Biochemist: The target is an SH3 domain-containing protein from Streptomyces, and the binder is a 94-residue minibinder.

Target: MPNTSPRTSPRTLRALTTAFLVAAAALAGPATATAQPELAAQPAVSRAAATGFTEVHVWATDVNVRNGASGAPAETCRAYPSRQNCGVVATLSQTTVTAYCQKQGELISDAGYSSRWWTYVEAPNRYWGWVNNVYITGDEHLAHVDDCTF

Starting binder: MEALEMTIRGPGGKEYKVRIYKSEDGSKYVLEIYDENGKLLFREERKSIEEIKKVFEKEIKKQMGLTEEQAKDPYFEDQIKAIKKIIDEFAAEQ

Co-folded model of the target and the binder:
């Protein structure tokens, strides 16, 4: 398994030890281990790279997840989510999936509901695609899903 | 000085931790990538933050096992763009 890790092995992975040398806990005896540098828990500034990942529930069965397909590129589909611009890449039935954002596209009316909002979700096969909000539990424009910025 | 830590989400909701900090003598930037269990996956040093951004994008795609199509997906590209912006802000503060 050589080289499955980066070329540098962690000196003390379990303790996240850094290269600082520190006196070991002194003891009544002179016995000192050659101390590994004491873990210098360097302060870190955490910054979120992305926000808005959340969960949505698809309440219906055989709901199409749509993205670029057969002569319709993904860019055209995401510019205006619609049955015409977006081919079927997966289906969902009565399941909870990760959602990234929602945006307006074609108005879909089904099951007594209507929505122009489409939510971008991760399907089980790691495919991402658009699902119209009529098939997602909640209002036509989901309060807990960010609007897409593209 | 302080390390920048960021999280990036890959397929299936796997999260990776990205750390960037200045070397002890201040001459280089260090990039580290960890898996969600804290295992170090990649470590590299470069003198310029521009090179760090290039190495990061190449390596994170490799570590996530992304296909070419997956690497173009908005959920991933947006994260890369956001991380690069944060990296630039971090470098400007140094």
């Amino acid at each position: 398994m050589p080289n499955t890790s980066p070329r540098t092995s962690p000196r003390t992975l379990r303790a996240l030890t850094t290269a600082f040398l520190v006196a070991a806990a002194a003891l009544a005896g002179p016995a000192t281990a050659t101390a590994q540098p004491e873990l210098a828990a360097q302060p870190a500034v955490s910054r979120a790279a992305a926000t808005g990942f959340t969960e949505v529930h698809v309440w219906a069965t055989d709901v199409n997840v749509r993205n670029g397909a057969s002569g319709a590129p993904a860019e055209t589909c995401r510019a205006y989510p619609s049955r015409q611009n977006c081919g079927v890449v997966a289906t969902l039935s009565q399941t909870t999936v990760t959602a990234y954002c929602q945006k307006q596209g074609e108005l879909i009316s089904d099951a007594g509901y209507s929505s122009r909002w489409w939510t971008y979700v991760e399907a089980p096969n790691r495919y991402w695609g658009w699902v119209n909000n009529v098939y997602i539990t909640g209002d036509e424009h989901l309060a807990h899903v960010d609007d897409c910025t593209f | 000085m302080e390390a920048l830590e960021m999280t990036i989400r890959g397929p299936g909701g796997k999260e990776y931790k990205v750390r960037i900090y200045k070397s002890e003598d201040g001459s280089k930037y260090v990039l580290e990538i960890y898996d969600e269990n804290g295992k170090l996956l990649f470590r590299e040093e470069r003198k310029s933050i521009e090179e760090i951004k290039k190495v990061f994008e190449k390596e994170i795609k490799k570590q996530m096992g992304l296909t070419e199509e997956q690497a173009k997906d908005p959920y991933f590209e947006d994260q890369i763009k956001a991380i690069k912006k944060i990296i630039d802000e971090f470098a400007a503060e140094q």

Where do they meet?

Structural biologist: The binder's first strand pairs with the target backbone at Val45 and Arg47, while its third helix lies against the target's aromatic Phe53, Tyr100 and Trp128. These structures, and every verdict on binding, are computed rather than measured.

Biochemist: What does Y75M do in round one?

Structural biologist: It is predicted to be beneficial, and becomes the incumbent, the design that later mutations build on. In the third helix, methionine touches target Phe53, Tyr100 and Trp128, just as tyrosine does. A flexible, nonpolar chain may fit better among those rings.

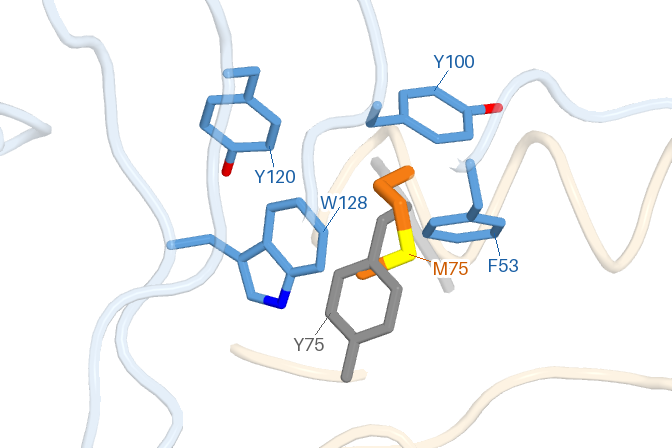
Y75M beside target Phe53, Tyr100 and Trp128, with the old side chain gray, the new orange and target residues blue. These views use one predicted model apiece and draw its polar contacts as dashes; the description keeps to bonds found in a majority of the models.

Biochemist: And T7E/P11L/D73E?

Structural biologist: They are predicted to boost binding, and all are kept. Binder loop residue Asp73 hydrogen-bonds to target Tyr120; the longer glutamate also reaches Asn67 and forms a salt bridge with Arg78. On the first strand, leucine meets target Arg126 more fully than proline, while position 7 stays peripheral. No single mutation can claim the gain.

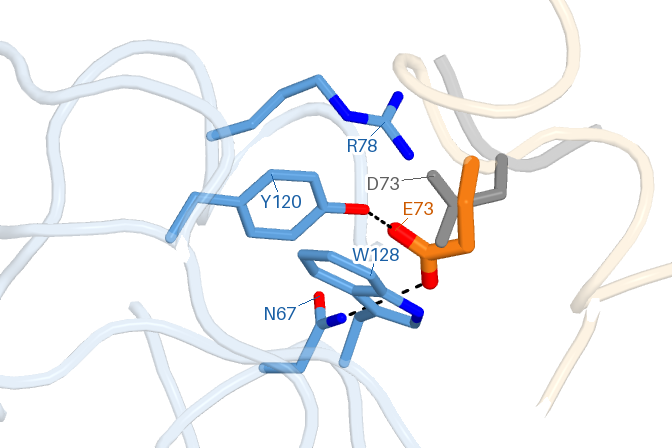
D73E with target Asn67, Arg78 and Tyr120.

Biochemist: What about Q63E/E73Q/F76I?

Structural biologist: That is predicted to be strongly deleterious, so the incumbent stays. No reliable binding arrangement emerges. Glutamine removes the charge that pairs binder Glu73 with target Arg78. Binder Gln63 and Phe76 lack steady target contacts, so their replacements might act through the fold.

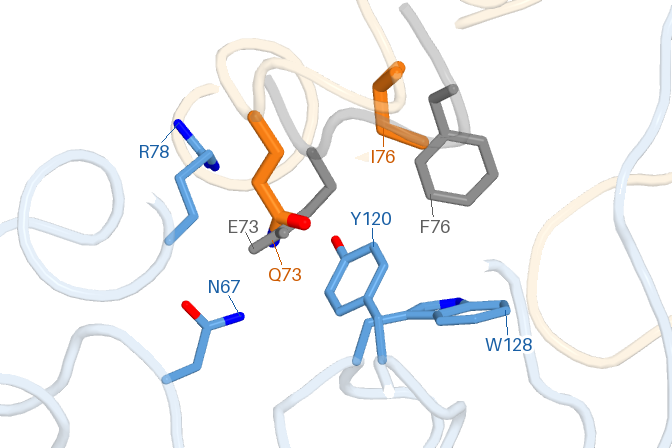
E73Q/F76I laid onto the incumbent's pose, near target Asn67, Arg78 and Tyr120.

Biochemist: How does G12N/Q70I/M75Q fare?

Structural biologist: It is predicted to diminish binding sharply and is dropped. Its placement is uncertain, but glutamine would bring a polar amide into the target's aromatic patch. Losing binder Gly12 might also strain a loop whose backbone bonds to target Glu122. Binder Gln70 only grazes the target beforehand.

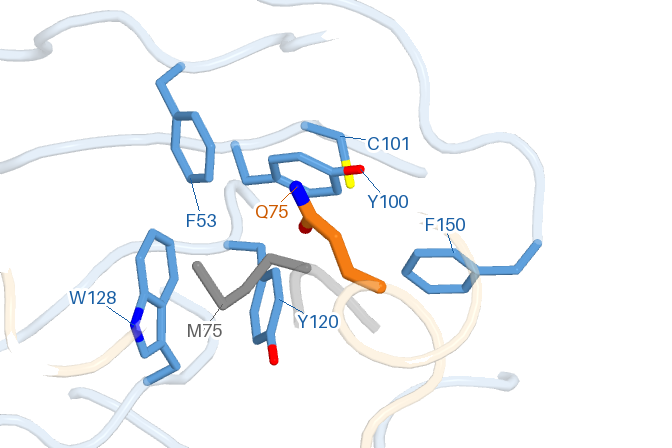
M75Q laid onto the incumbent's pose, among target Phe53, Tyr100, Tyr120 and Trp128.

Biochemist: Round five brings M75F/Q79E/I86E.

Structural biologist: The set is predicted to be highly deleterious and is discarded. In the incumbent, these helix positions touch the target's aromatic patch, its Phe53 and its Arg47, respectively. Partly burying new negative charges could be costly, though there is no dependable complex to inspect.

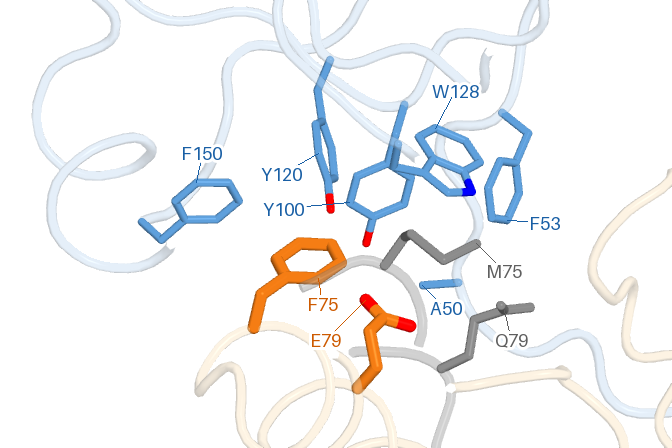
M75F/Q79E laid onto the incumbent's pose, by target Ala50, Phe53 and Tyr100.

Biochemist: And E2D/E5M/E93N?

Structural biologist: Binding is predicted to diminish greatly, leaving the incumbent in place and the variant's position unresolved. Asparagine cannot keep binder Glu93's salt bridge with target Arg47. Binder Glu2 and Glu5 rest against target Val45 and Ala44, so the strand pairing might suffer too.

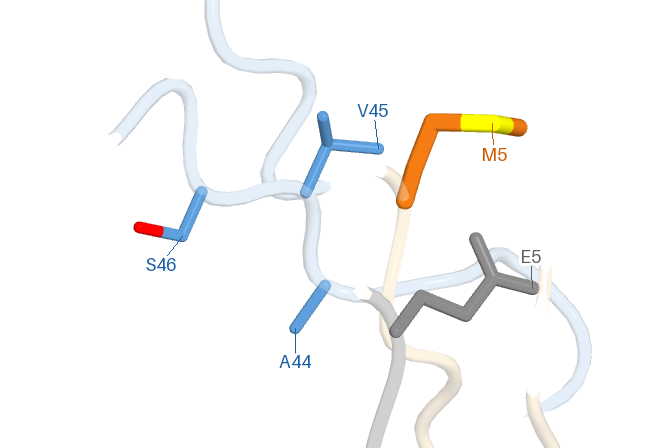
E5M alongside target Ala44, Val45 and Ser46.

Biochemist: What comes of A3H/L4Y/R19F?

Structural biologist: It is predicted to be deleterious and is not kept. Histidine and tyrosine add contacts along the first strand, but phenylalanine trades binder Arg19's hydrogen bond to the target Leu39 backbone for packing. The binder shifts, and its Glu93 loses the salt bridge to target Arg47. Extra bulk apparently fails to compensate.

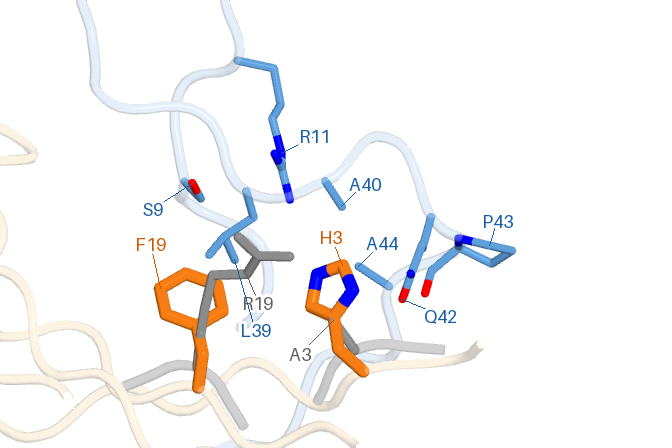
A3H/R19F near target Leu39, Gln42, Pro43 and Ala44.

Biochemist: What does R9N do alone?

Structural biologist: This mutation is predicted to be severely deleterious, so arginine stays. On the first strand, binder Arg9 lies against target Phe53. The variant has no convincing placement; asparagine is probably too short, and lacks the positive charge that suits an aromatic face.

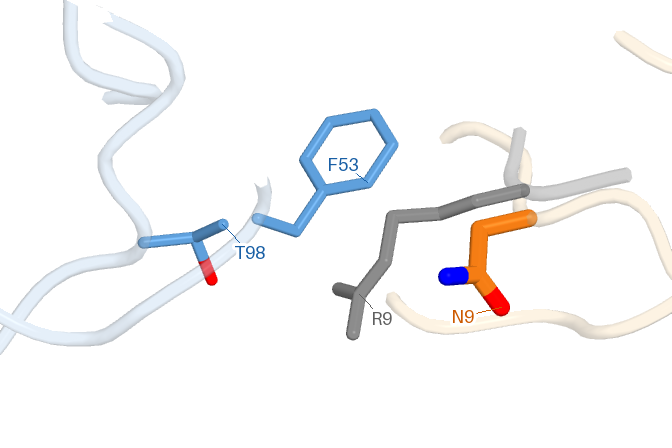
R9N laid onto the incumbent's pose, with target Phe53 and Thr98.

Biochemist: And Y34S?

Structural biologist: It is predicted to diminish binding, and tyrosine is retained. Neither residue at this third-strand position steadily touches the target, so the contacts don't explain the result.

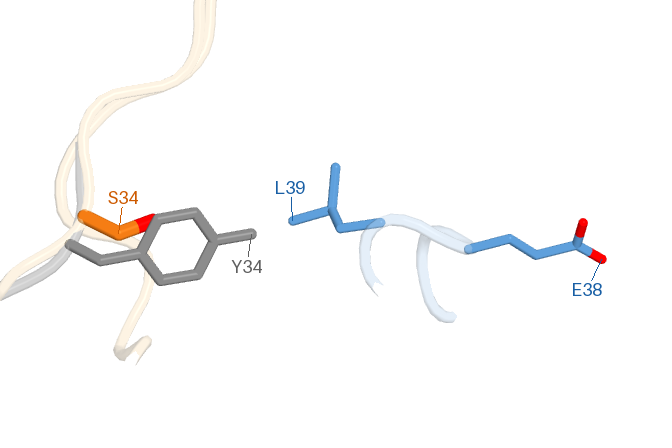
Y34S with target Glu38 and Leu39.

Biochemist: Round ten is K72W/P74D/A82W.

Structural biologist: That is predicted to be very deleterious and is set aside, with no trustworthy complex. Binder Pro74 nestles against target Arg78, Tyr120 and Phe150, where aspartate may be too polar. Tryptophan could crowd the spot where binder Ala82 meets target Ala49. Binder Lys72 has little contact to lose.

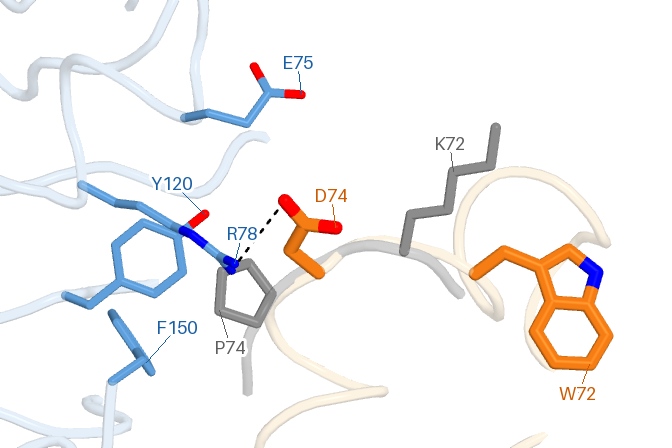
K72W/P74D near target Arg78, Tyr120 and Phe150.

Biochemist: What about R19P?

Structural biologist: Proline is predicted to diminish binding steeply, and the incumbent stands. The variant cannot be placed reliably. It gives up arginine's hydrogen bond to the target Leu39 backbone and, lacking a backbone amide hydrogen, may distort the binder's second strand.

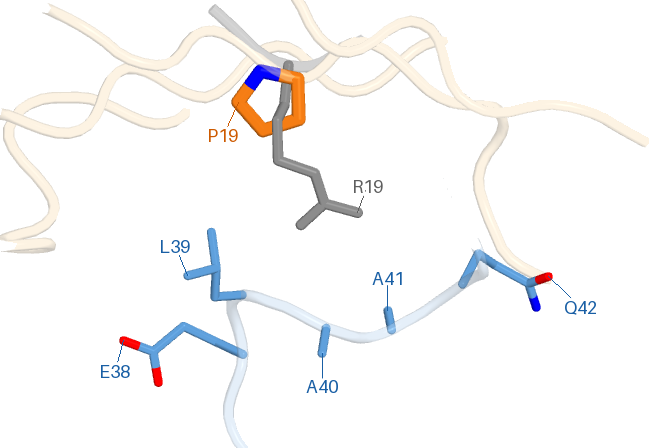
R19P laid onto the incumbent's pose, beside target Leu39 and Gln42.

Biochemist: How about M1N/M75F/I86N?

Structural biologist: This combination is predicted to be beneficial and becomes the incumbent. The binder shifts, and its Phe75 touches target Phe53, Tyr100 and Trp128, giving up methionine's contact with Tyr120. Binder Asn86 keeps isoleucine's packing against target Arg47 and adds a hydrogen bond to the Ala48 backbone, while binder position 1 remains marginal. Phenylalanine is thus acceptable here, suggesting that round five's trouble involves the accompanying glutamates.

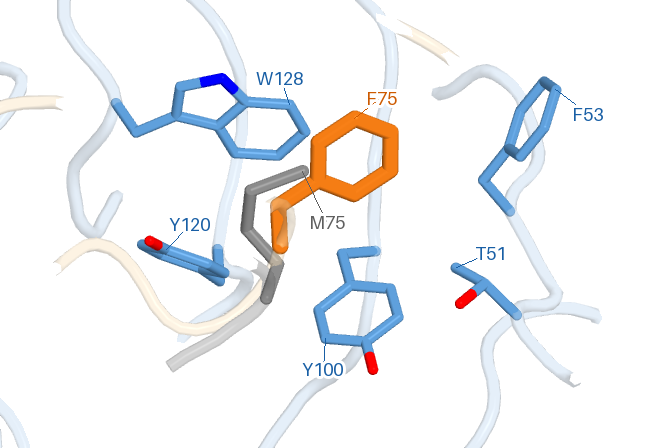
M75F among target Phe53, Tyr100, Tyr120 and Trp128.

Biochemist: And E7M/E73T/F75Y?

Structural biologist: They are predicted to be strongly deleterious, and none is kept. Threonine loses binder Glu73's hydrogen bonds to target Asn67 and Tyr120, probably for lack of reach. Tyrosine retains target Phe53 and Trp128 but loses Tyr100. Binder position 7 hardly engages either way.

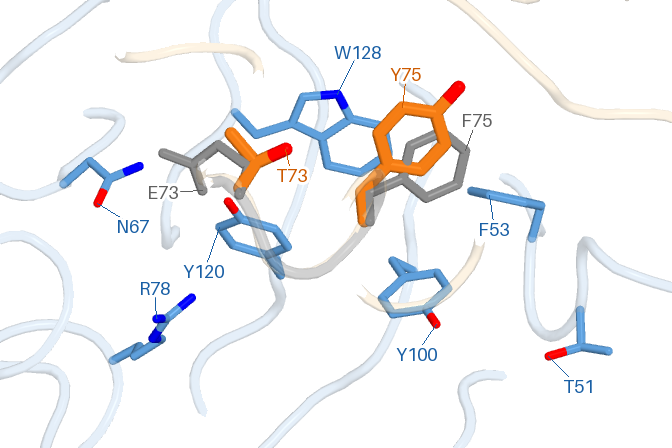
E73T/F75Y with target Phe53, Asn67, Tyr100 and Tyr120.

Biochemist: What happens with Y29W/K72D/I83V?

Structural biologist: Together they are predicted to boost binding, and they carry forward. Where lysine only brushes target Arg78, binder Asp72 hydrogen-bonds to target Ser70. Its second-helix neighbours Glu69 and Gln70 gain contacts with target Ser70 and the Arg126 backbone, respectively. Engaging that helix may outweigh binder Val83's reduced contact with target Ala49. Binder position 29 has no steady target contact before or after.

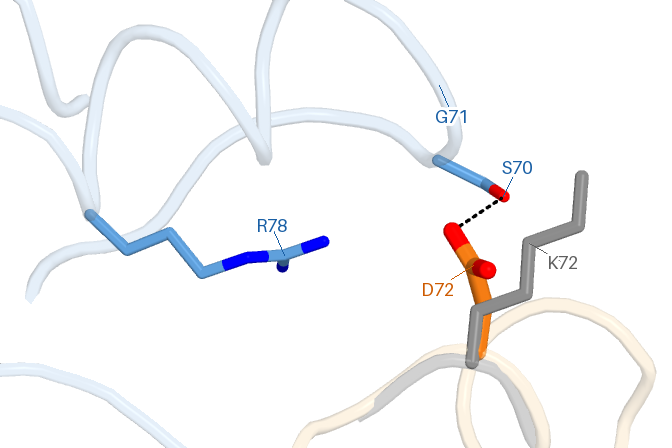
K72D near target Ser70, Gly71 and Arg78.

Biochemist: And M6I/L11A/E89K?

Structural biologist: Binding is predicted to diminish greatly, so the incumbent holds. Isoleucine loses methionine's packing against target Arg47 and Ala49, and alanine loses leucine's against Arg126. The binder shifts and sheds contacts at its amino terminus, while its position 89 stays off the interface. Weaker first-strand anchoring is a plausible cause.

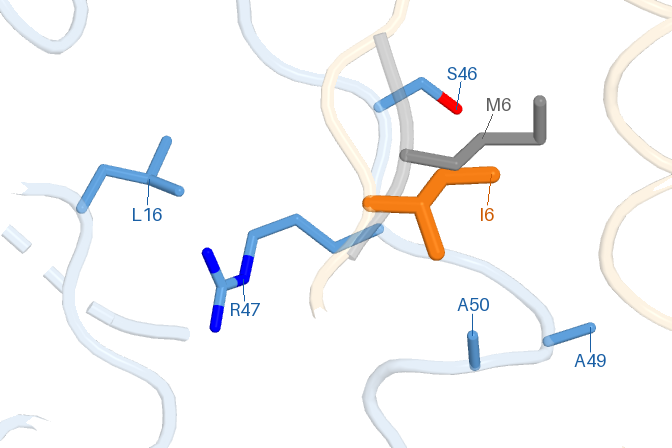
M6I beside target Arg47, Ala49 and Ala50.

Biochemist: Which design comes out best overall?

Structural biologist: The one from round fourteen, predicted to bind far better than the start, with a confidently modelled interface. It carries M1N/T7E/P11L/Y29W/K72D/D73E/Y75F/I83V/I86N.

Final binder: NEALEMEIRGLGGKEYKVRIYKSEDGSKWVLEIYDENGKLLFREERKSIEEIKKVFEKEIKKQMGLTEEQADEPFFEDQIKAVKKNIDEFAAEQ

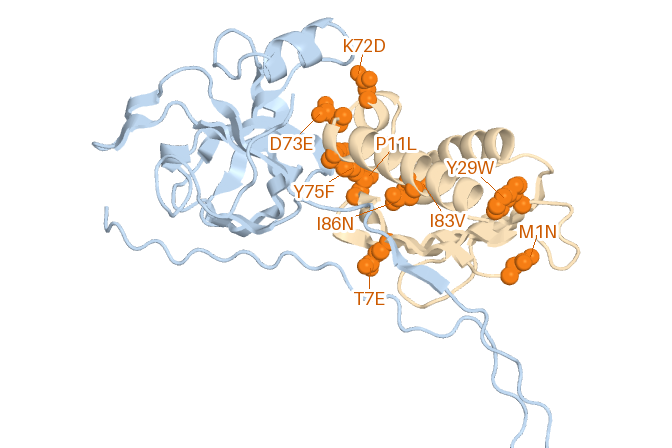
The final complex, with the target pale blue, the binder pale orange and side chains that differ from the start as orange spheres.

Biochemist: So what does this target want from a binder?

Structural biologist: The predictions favor a first strand paired with the target backbone from Pro43 to Arg47, supported by long side chains at binder Met6, Arg9 and Leu11, with Arg19 and Tyr34 retained on the other strands. The target's aromatic patch suits nonpolar methionine or phenylalanine at binder position 75, next to Pro74. Around it, the favored binder residues are polar: Glu73 reaching target Asn67 and Tyr120, Asp72 meeting Ser70, Asn86 bonding to the Ala48 backbone, and Glu93 pairing with Arg47.

The predictions disfavor shortening the strand's anchors, proline in the second strand, polar replacements at binder positions 74 and 75, and removing the charge at 73 or 93. Most of these preferences come from grouped mutations, so they are less certain than those seen singly.